# Mutating an antibody Fv against the circadian clock protein KaiB

Target, KaiB from Myxococcia (possibly a single domain): MANRYELELFVVGHSAKAERAESNLRRLCEARLAGRYDLRVTDVLEDAEAAEEANIIATPTLLRRAPLPVRMVVGDLSHRGALLRGLGLEDSDSDGDGDGDSDEVCSDE

Starting Fv, numbered sequentially along each chain: VH: QVQLVESGGGVAQPGRSLRLSCAASGFNIFYYLMHWVRQAPGKGLEWVAGILSLIDETYYTDSVKGRFTISRDNSRSTLYLDINSLRAEDTAVYYCARIVYSRDGIKEALWGLGTLVTVSS VL: DIQVTQSPSSLSAFVGDRVTITCRASQGIGKNLNWYQQKPGRAPKLLISSASTLQRGVPSRFTASGSGTHFTLTISSLQPEDFATYYCQQLDYSLRAAFGGGTKVDIK

Structure prediction before any mutation:
Amino acid sequence: MANRYELELFVVGHSAKAERAESNLRRLCEARLAGRYDLRVTDVLEDAEAAEEANIIATPTLLRRAPLPVRMVVGDLSHRGALLRGLGLEDSDSDGDGDGDSDEVCSDE
Amino acid sequence: QVQLVESGGGVAQPGRSLRLSCAASGFNIFYYLMHWVRQAPGKGLEWVAGILSLIDETYYTDSVKGRFTISRDNSRSTLYLDINSLRAEDTAVYYCARIVYSRDGIKEALWGLGTLVTVSS
Amino acid sequence: DIQVTQSPSSLSAFVGDRVTITCRASQGIGKNLNWYQQKPGRAPKLLISSASTLQRGVPSRFTASGSGTHFTLTISSLQPEDFATYYCQQLDYSLRAAFGGGTKVDIK
Repeated sequence: MANRYELELFVVGHSAKAERAESNLRRLCEARLAGRYDLRVTDVLEDAEAAEEANIIATPTLLRRAPLPVRMVVGDLSHRGALLRGLGLEDSDSDGDGDGDSDEVCSDE
Repeated sequence: QVQLVESGGGVAQPGRSLRLSCAASGFNIFYYLMHWVRQAPGKGLEWVAGILSLIDETYYTDSVKGRFTISRDNSRSTLYLDINSLRAEDTAVYYCARIVYSRDGIKEALWGLGTLVTVSS
Repeated sequence: DIQVTQSPSSLSAFVGDRVTITCRASQGIGKNLNWYQQKPGRAPKLLISSASTLQRGVPSRFTASGSGTHFTLTISSLQPEDFATYYCQQLDYSLRAAFGGGTKVDIK
């Protein structure tokens, strides 16, 4: 049994950055969370209330709604190690993320 | 209770500047696409400028580039249009509008009542 | 740089007439074409979005169709309250907008 991930990706329109973020996220989720995640992509142009309720201040932004605690990762999600840490998954050195391993926080409250 | 109210219009001489305001109530303008649209007396609608949700990306019609600046103050929930180097052809009623999309295009378009700018010597 | 051209610029018709207004785009815009109604002294009102989708509260006598470069708005039986100017508008995810020149509908 593994935790079910509830993920929401906030974007504005159909920019290249938005498309890259979605692609990067889906690729990671299929590699690490196959069958264990739900992803909703929310376009702020279509649902401003959802973005406001989530206190989104930049896009793209990934919000992990489950498992708790809530976590947030900002950007086009191109750095696999940062994305894994943001999602609370075990880090893999194979993606070349050389940031200090003491960087524990990708979300705020 | 969602509402847009424009103000700041009036009479100005050519070459002068004017700031138009659009006060939003019932929603936070930071999260919405906002437009300015103008209408010269007896003429059609002309889109002037837009500012994108969350991102301060701005867009202008060619005839106003370099003279007009759209901006917003999220703490006051107010949209601005700064009109510089006024010309006679800038005489118009100026409307602000909030645009909400669906996958099928515009879902909602909320308009203010407009504010009149008259440029005369 | 998309331009939309509207015809006719004005028309006069009797109550009960069928009227059709045409909008042409300078390049293909899919269904990214909206229709507005504006009564004198009032802000524009969105009638139709996405070429054919009727907005809430708009009477069923209003219909619209088209895609690509050719679009129409039809009022099947003109009513006194339909006396207004009608505008087409191109607006898509490029987030720039263009309005047609308008069609003033007068009742004879």

Every structure and outcome here reflects a computer model's view of the interface, not a laboratory measurement.

## Step 1: heavy-chain L54->V

Heavy-chain L54->V was predicted to impair binding severely. In the starting design, this CDR-H2 leucine rested against target loop residues V12 and V44. With valine, the model could not place the antibody reliably. The shorter, beta-branched side chain may have failed to reach this hydrophobic patch. The starting design remained the template.

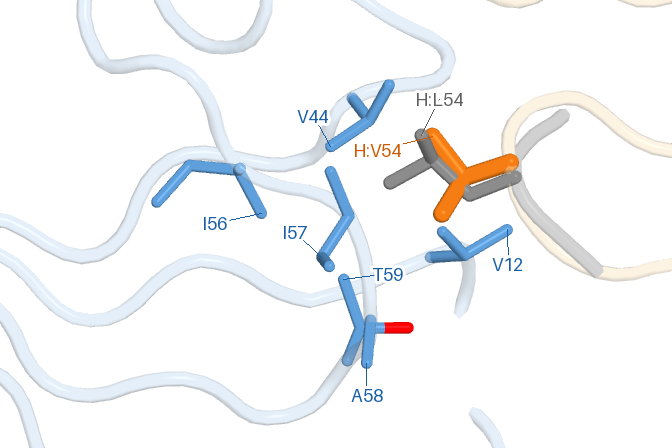
Heavy-chain L54->V laid onto the earlier pose near target V12, V44 and I56 to T59, with the old side chain gray, the new one orange and target residues blue. Only one of the repeated predictions is pictured each time, with dashes for its possible hydrogen bonds; the text counts only contacts that most of the models share.

## Step 2: heavy-chain S53->A and light-chain Y93->S

For heavy-chain S53->A with light-chain Y93->S, the predicted effect was unfavorable. In CDR-H2, S53 had touched target V12, while alanine only grazed V12, V44 and L45. In CDR-L3, Y93 had covered target G13, H14 and L45 and hydrogen-bonded to E46, but serine held no lasting contact. Both replacements were probably too small to contribute much. Neither was kept.

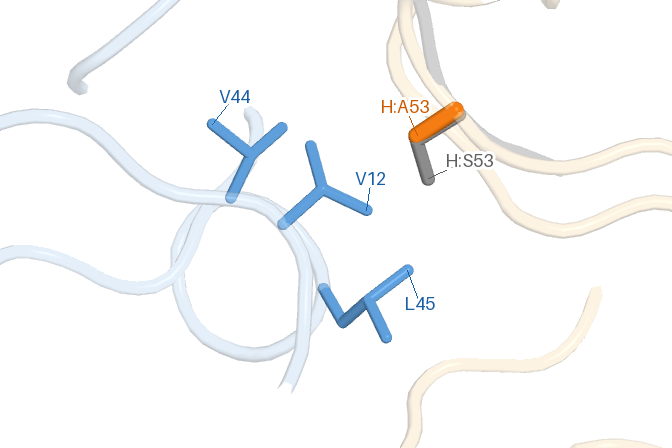
Heavy-chain S53->A beside target V12, V44 and L45.

## Step 3: heavy-chain S53->P and light-chain Y93->R

The complex bearing heavy-chain S53->P and light-chain Y93->R was predicted to be tighter than the template's. Proline extended serine's contact with target V12 to V44 and L45, its rigid, nonpolar ring plausibly suiting these aliphatic residues. Arginine gave up tyrosine's wider footprint but lay against target H14 and hydrogen-bonded to it. Heavy-chain Y31 lost touch with target A48. The gain could not be assigned to either mutation alone, and both entered the template.

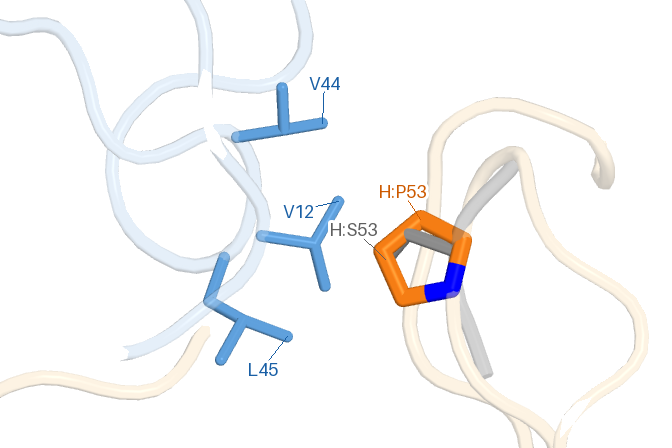
Heavy-chain S53->P beside target V12, V44 and L45.

## Step 4: heavy-chain Y31->F and L52->M

The variant with heavy-chain Y31->F and L52->M lost predicted affinity. In CDR-H1, phenylalanine still met the target helix at A51 and E52, but lost tyrosine's contact with I56 and its hydrogen bond to that residue's backbone. In CDR-H2, methionine touched target L45 where leucine had touched V12. Light-chain R93 also stopped resting against target H14. The missing hydroxyl was a plausible cause, though methionine may have contributed. The template was unchanged.

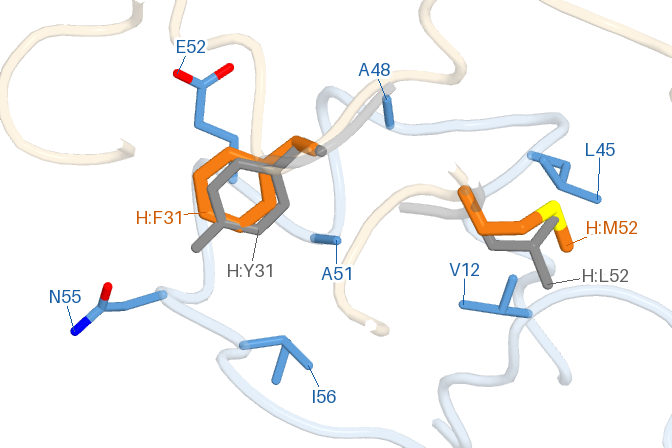
Heavy-chain Y31->F and L52->M with target V12, L45, A48, A51, E52, N55 and I56.

## Step 5: heavy-chain Y32->M and P53->E

Together, heavy-chain Y32->M and P53->E were predicted to impair binding. Methionine only brushed target A48, which tyrosine had covered. Glutamate kept none of proline's contacts with target V12, V44 and L45, perhaps because a charge suited that nonpolar surface poorly. New contacts, from heavy-chain N28 to target E52 and from heavy-chain L54 to target A58, did not compensate. Both mutations were dropped.

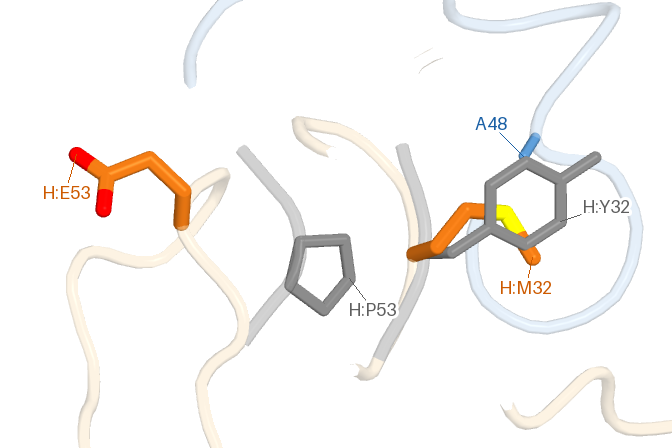
Heavy-chain P53->E and Y32->M near target A48, with the old binder laid onto the new pose.

## Step 6: light-chain R93->K

Light-chain R93->K had essentially no effect on predicted binding. Arginine had touched and hydrogen-bonded to target H14, whereas lysine found no stable partner. The H14 interaction therefore seemed dispensable, and the positive charge common to both residues may have mattered more near target D43 and E46. The template retained arginine.

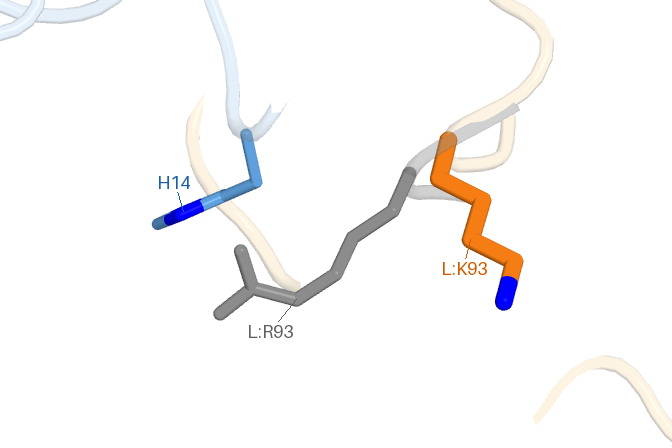
Light-chain R93->K beside target H14.

## Step 7: heavy-chain Y31->H and Y32->G

The complex bearing heavy-chain Y31->H and Y32->G was predicted to be much looser than the template's. The tyrosines had covered target A48, A51, E52 and I56, with Y31 hydrogen-bonding to the I56 backbone. Without them, no dependable binding arrangement emerged. A smaller ring and a missing side chain probably left too little surface against the helix, and glycine may also have loosened CDR-H1. The template stood.

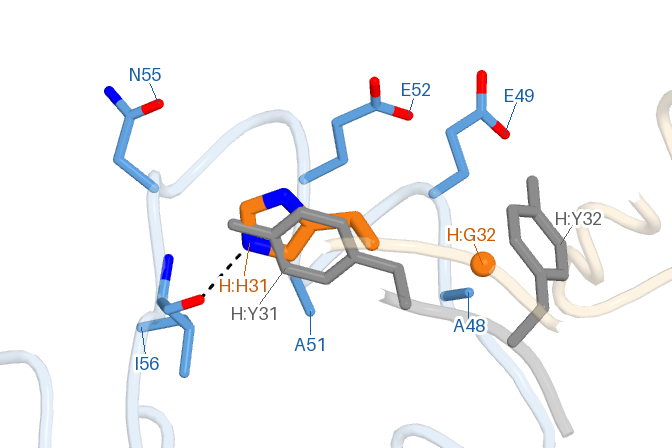
Heavy-chain Y31->H and Y32->G with target A48, E49, A51, E52, N55 and I56.

## Step 8: heavy-chain F30->Y and Y31->S

The variant with heavy-chain F30->Y and Y31->S lost a great deal of predicted affinity. F30 had leaned on target I57, next to the Y31 site at A51, E52 and I56, but the variant's position on the target was uncertain. Serine offered a hydroxyl without tyrosine's reach or ring, while Y30 added polarity at a hydrophobic contact. Either could have been responsible, and neither was kept.

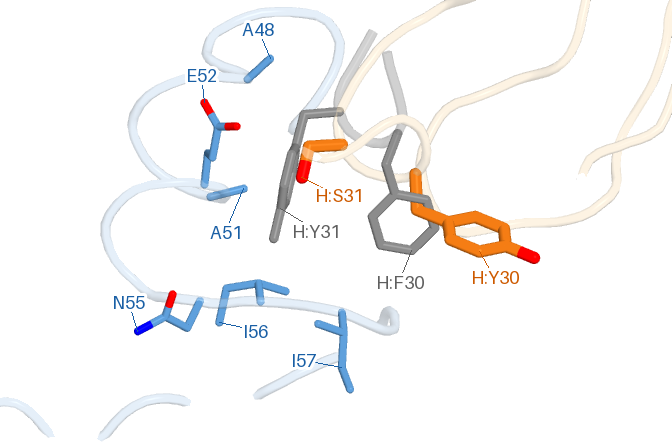
Heavy-chain Y31->S and F30->Y with target A48, A51, E52, N55, I56 and I57.

## Step 9: heavy-chain N28->W

Heavy-chain N28->W was predicted to weaken binding. This CDR-H1 asparagine had only skimmed target E52, and tryptophan formed a hydrogen bond to it. Elsewhere, light-chain R93 no longer lay against target H14. These contacts did not readily explain the decline, but an added hydrogen bond evidently did not guarantee a gain. N28 stayed in the template.

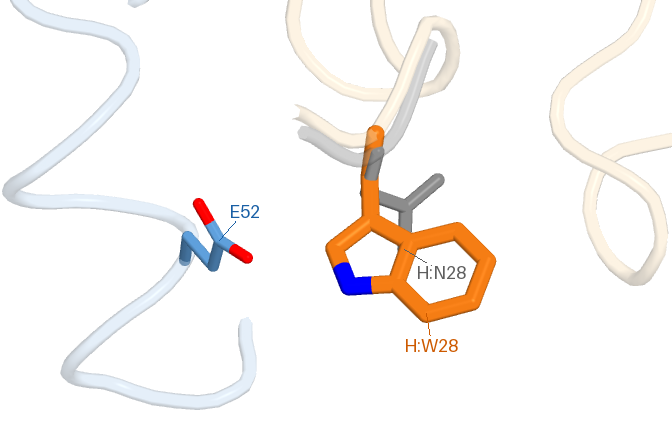
Heavy-chain N28->W beside target E52.

## Step 10: heavy-chain Y32->S and L54->F

For heavy-chain Y32->S with L54->F, the predicted effect was strongly unfavorable. Serine lost tyrosine's hold on target A48. Phenylalanine kept leucine's contacts in this template, target V12, V44 and I57, and spread to A58 and T59. Heavy-chain N28 gained a hydrogen bond to target E52, and heavy-chain Y31 regained target A48. The wider footprint may have reflected crowding, although losing Y32 could also have accounted for the drop. The template was unchanged.

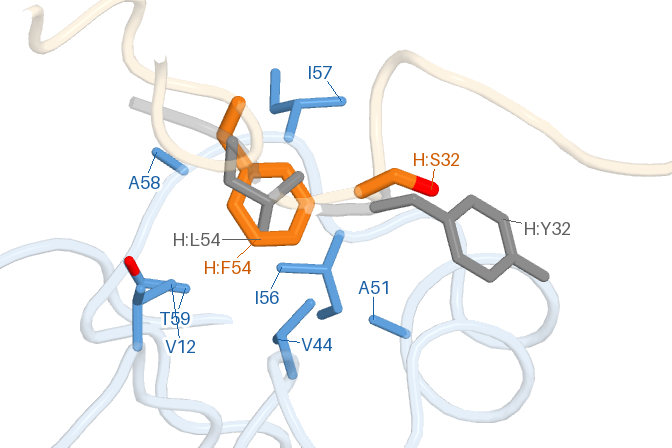
Heavy-chain L54->F and Y32->S with target V12, V44, A51 and I56 to T59.

## Step 11: heavy-chain Y31->F

The complex bearing heavy-chain Y31->F alone was predicted to be looser than the template's. As in step 4, the ring stayed against target A51 and E52, while the contact and backbone hydrogen bond with I56 disappeared. Light-chain R93 again eased off target H14. Because only a hydroxyl had been removed, this step suggested that it anchored CDR-H1 to the target loop. Tyrosine was retained.

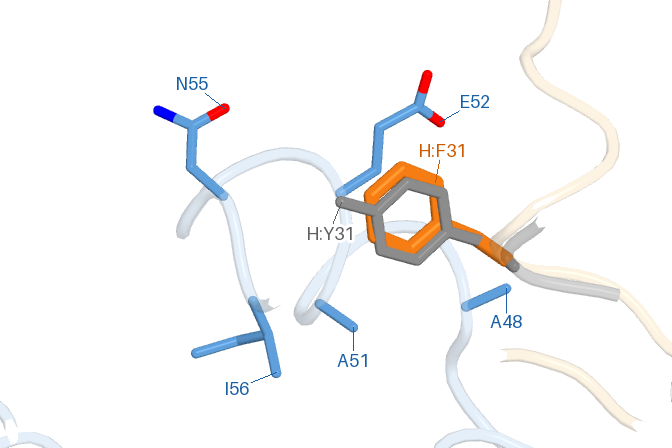
Heavy-chain Y31->F with target A48, A51, E52, N55 and I56.

## Step 12: heavy-chain F30->I and Y31->F

The variant with heavy-chain F30->I and Y31->F lost predicted affinity. Isoleucine did not maintain phenylalanine's contact with target I57, perhaps for lack of reach. F31 again kept target A51 and E52 but lost I56. Since Y31->F had been unfavorable alone, any additional cost from F30->I remained unclear. Neither was carried forward.

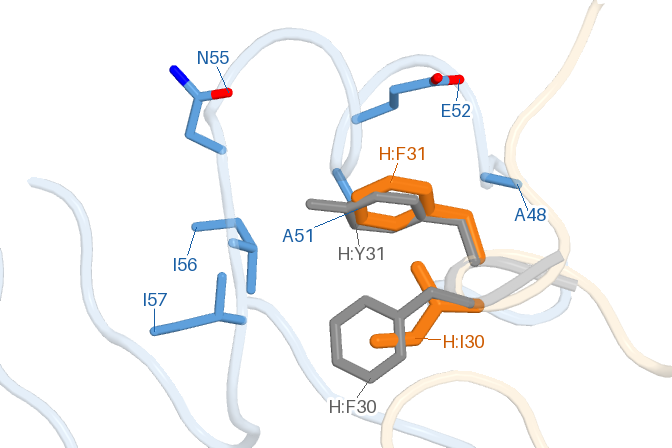
Heavy-chain Y31->F and F30->I with target A48, A51, E52, N55, I56 and I57.

## Step 13: heavy-chain Y101->L

Heavy-chain Y101->L was predicted to improve binding. Like tyrosine, this CDR-H3 leucine sat against target L45 and formed a backbone-to-backbone hydrogen bond with it. The visible change was at light-chain R93, which stopped resting against target H14 and gained a salt bridge to D43 on a target strand. The smaller leucine may have fitted L45 better or left room for that charge pairing. This variant became the template.

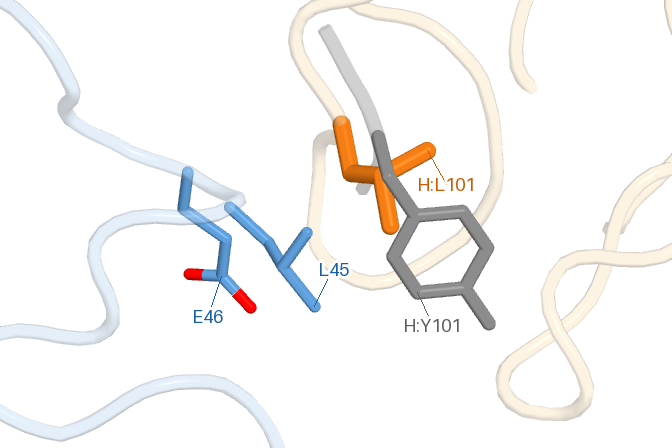
Heavy-chain Y101->L beside target L45 and E46.

## Step 14: heavy-chain L54->F and V100->Y

For heavy-chain L54->F with V100->Y, the predicted effect was strongly unfavorable. Phenylalanine added target A51, I57, A58 and T59 to leucine's V12, V44 and I56. In CDR-H3, tyrosine touched target A48 where valine had touched E46, and heavy-chain L33 lost target L45. The bulkier residues may have pushed the interface out of register. Both variants containing F54 had fared very poorly, though neither isolated it. The template stood.

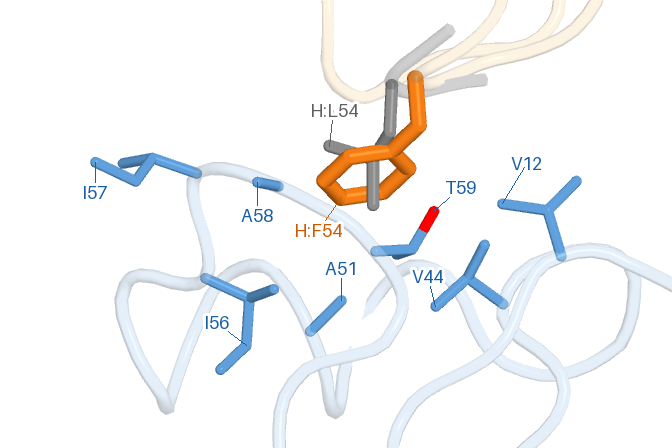
Heavy-chain L54->F with target V12, V44, A51 and I56 to T59.

## Step 15: heavy-chain L101->P and light-chain R93->S

The complex bearing heavy-chain L101->P and light-chain R93->S was predicted to be looser than the template's. Proline still touched target L45 but lost the backbone hydrogen bond, consistent with its lack of an amide hydrogen. Serine gave up arginine's salt bridges to target D43 and E46 and made no persistent contact. Either loss could have explained the outcome, and both mutations were dropped.

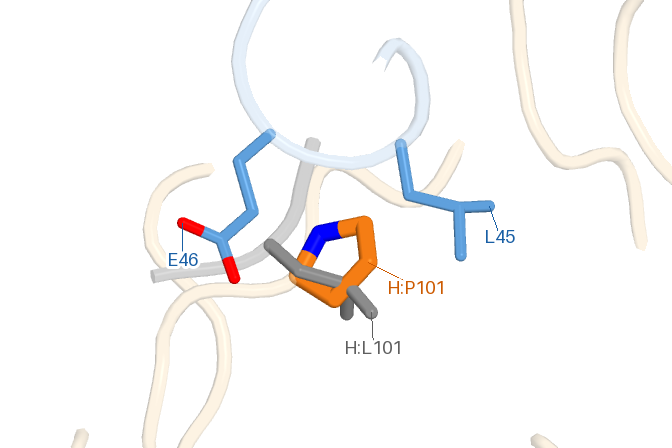
Heavy-chain L101->P beside target L45 and E46.

## Step 16: light-chain R93->G and L95->F

The variant with light-chain R93->G and L95->F lost predicted affinity. Glycine removed the salt bridges to target D43 and E46, while phenylalanine touched target L45 just as leucine had. The lost charge pairing was the more apparent explanation, though a cost from the larger ring could not be excluded. The template was unchanged.

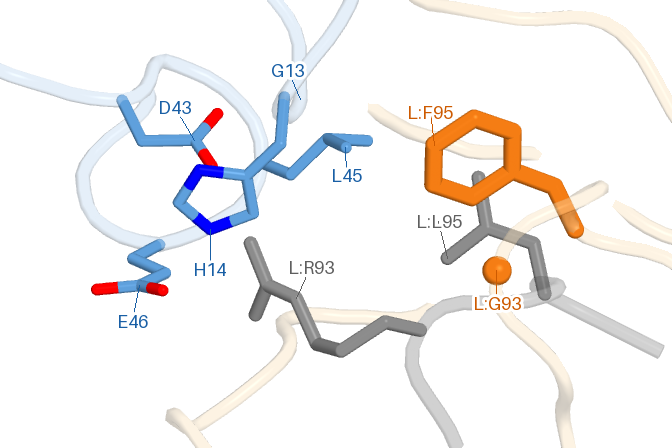
Light-chain R93->G and L95->F with target G13, H14, D43, L45 and E46.

## The best design

The step 13 template was the best overall, carrying heavy-chain S53->P and Y101->L and light-chain Y93->R. It was predicted to bind far better than the starting design, with a confidently modelled interface.

Final Fv: VH: QVQLVESGGGVAQPGRSLRLSCAASGFNIFYYLMHWVRQAPGKGLEWVAGILPLIDETYYTDSVKGRFTISRDNSRSTLYLDINSLRAEDTAVYYCARIVLSRDGIKEALWGLGTLVTVSS VL: DIQVTQSPSSLSAFVGDRVTITCRASQGIGKNLNWYQQKPGRAPKLLISSASTLQRGVPSRFTASGSGTHFTLTISSLQPEDFATYYCQQLDRSLRAAFGGGTKVDIK

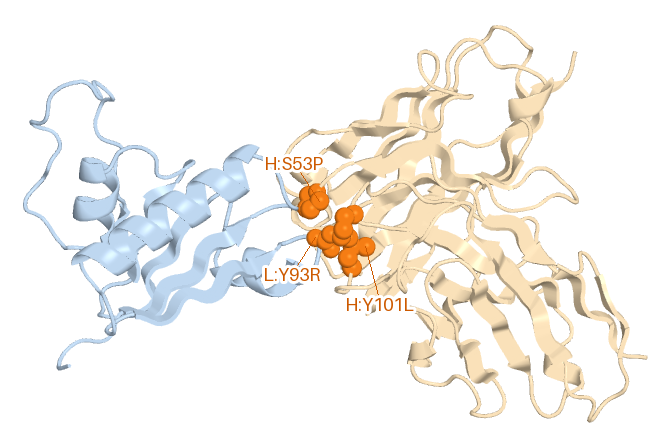
The whole final complex, with the target pale blue, the binder pale orange and side chains that differ from the start as orange spheres.

## What KaiB wanted from a binder

The predictions favored compact, nonpolar side chains against target V12, V44 and L45, supplied by heavy-chain L33, L52, P53, L54 and L101 and light-chain L95. Heavy-chain position 101 also offered a backbone hydrogen bond to target L45. At heavy-chain position 54, leucine was preferred: valine alone sharply reduced predicted binding, as did both combinations containing phenylalanine.

Along target A48 to I57, the predictions favored the aromatic run of heavy-chain F30, Y31 and Y32. The clearest evidence was for Y31, whose hydroxyl appeared to secure the target I56 backbone. Beside acidic target D43 and E46, they favored a long, positively charged residue at light-chain position 93, with heavy-chain V100 also resting against E46.

The changes to avoid, on these predictions, were removing the heavy-chain Y31 hydroxyl, shortening heavy-chain L54 and placing tryptophan at heavy-chain position 28. Less certainly, because they were tested only in pairs, the same applied to glutamate at heavy-chain 53, proline at heavy-chain 101, added bulk at heavy-chain 54 or 100, and very small residues at heavy-chain 32 or light-chain 93.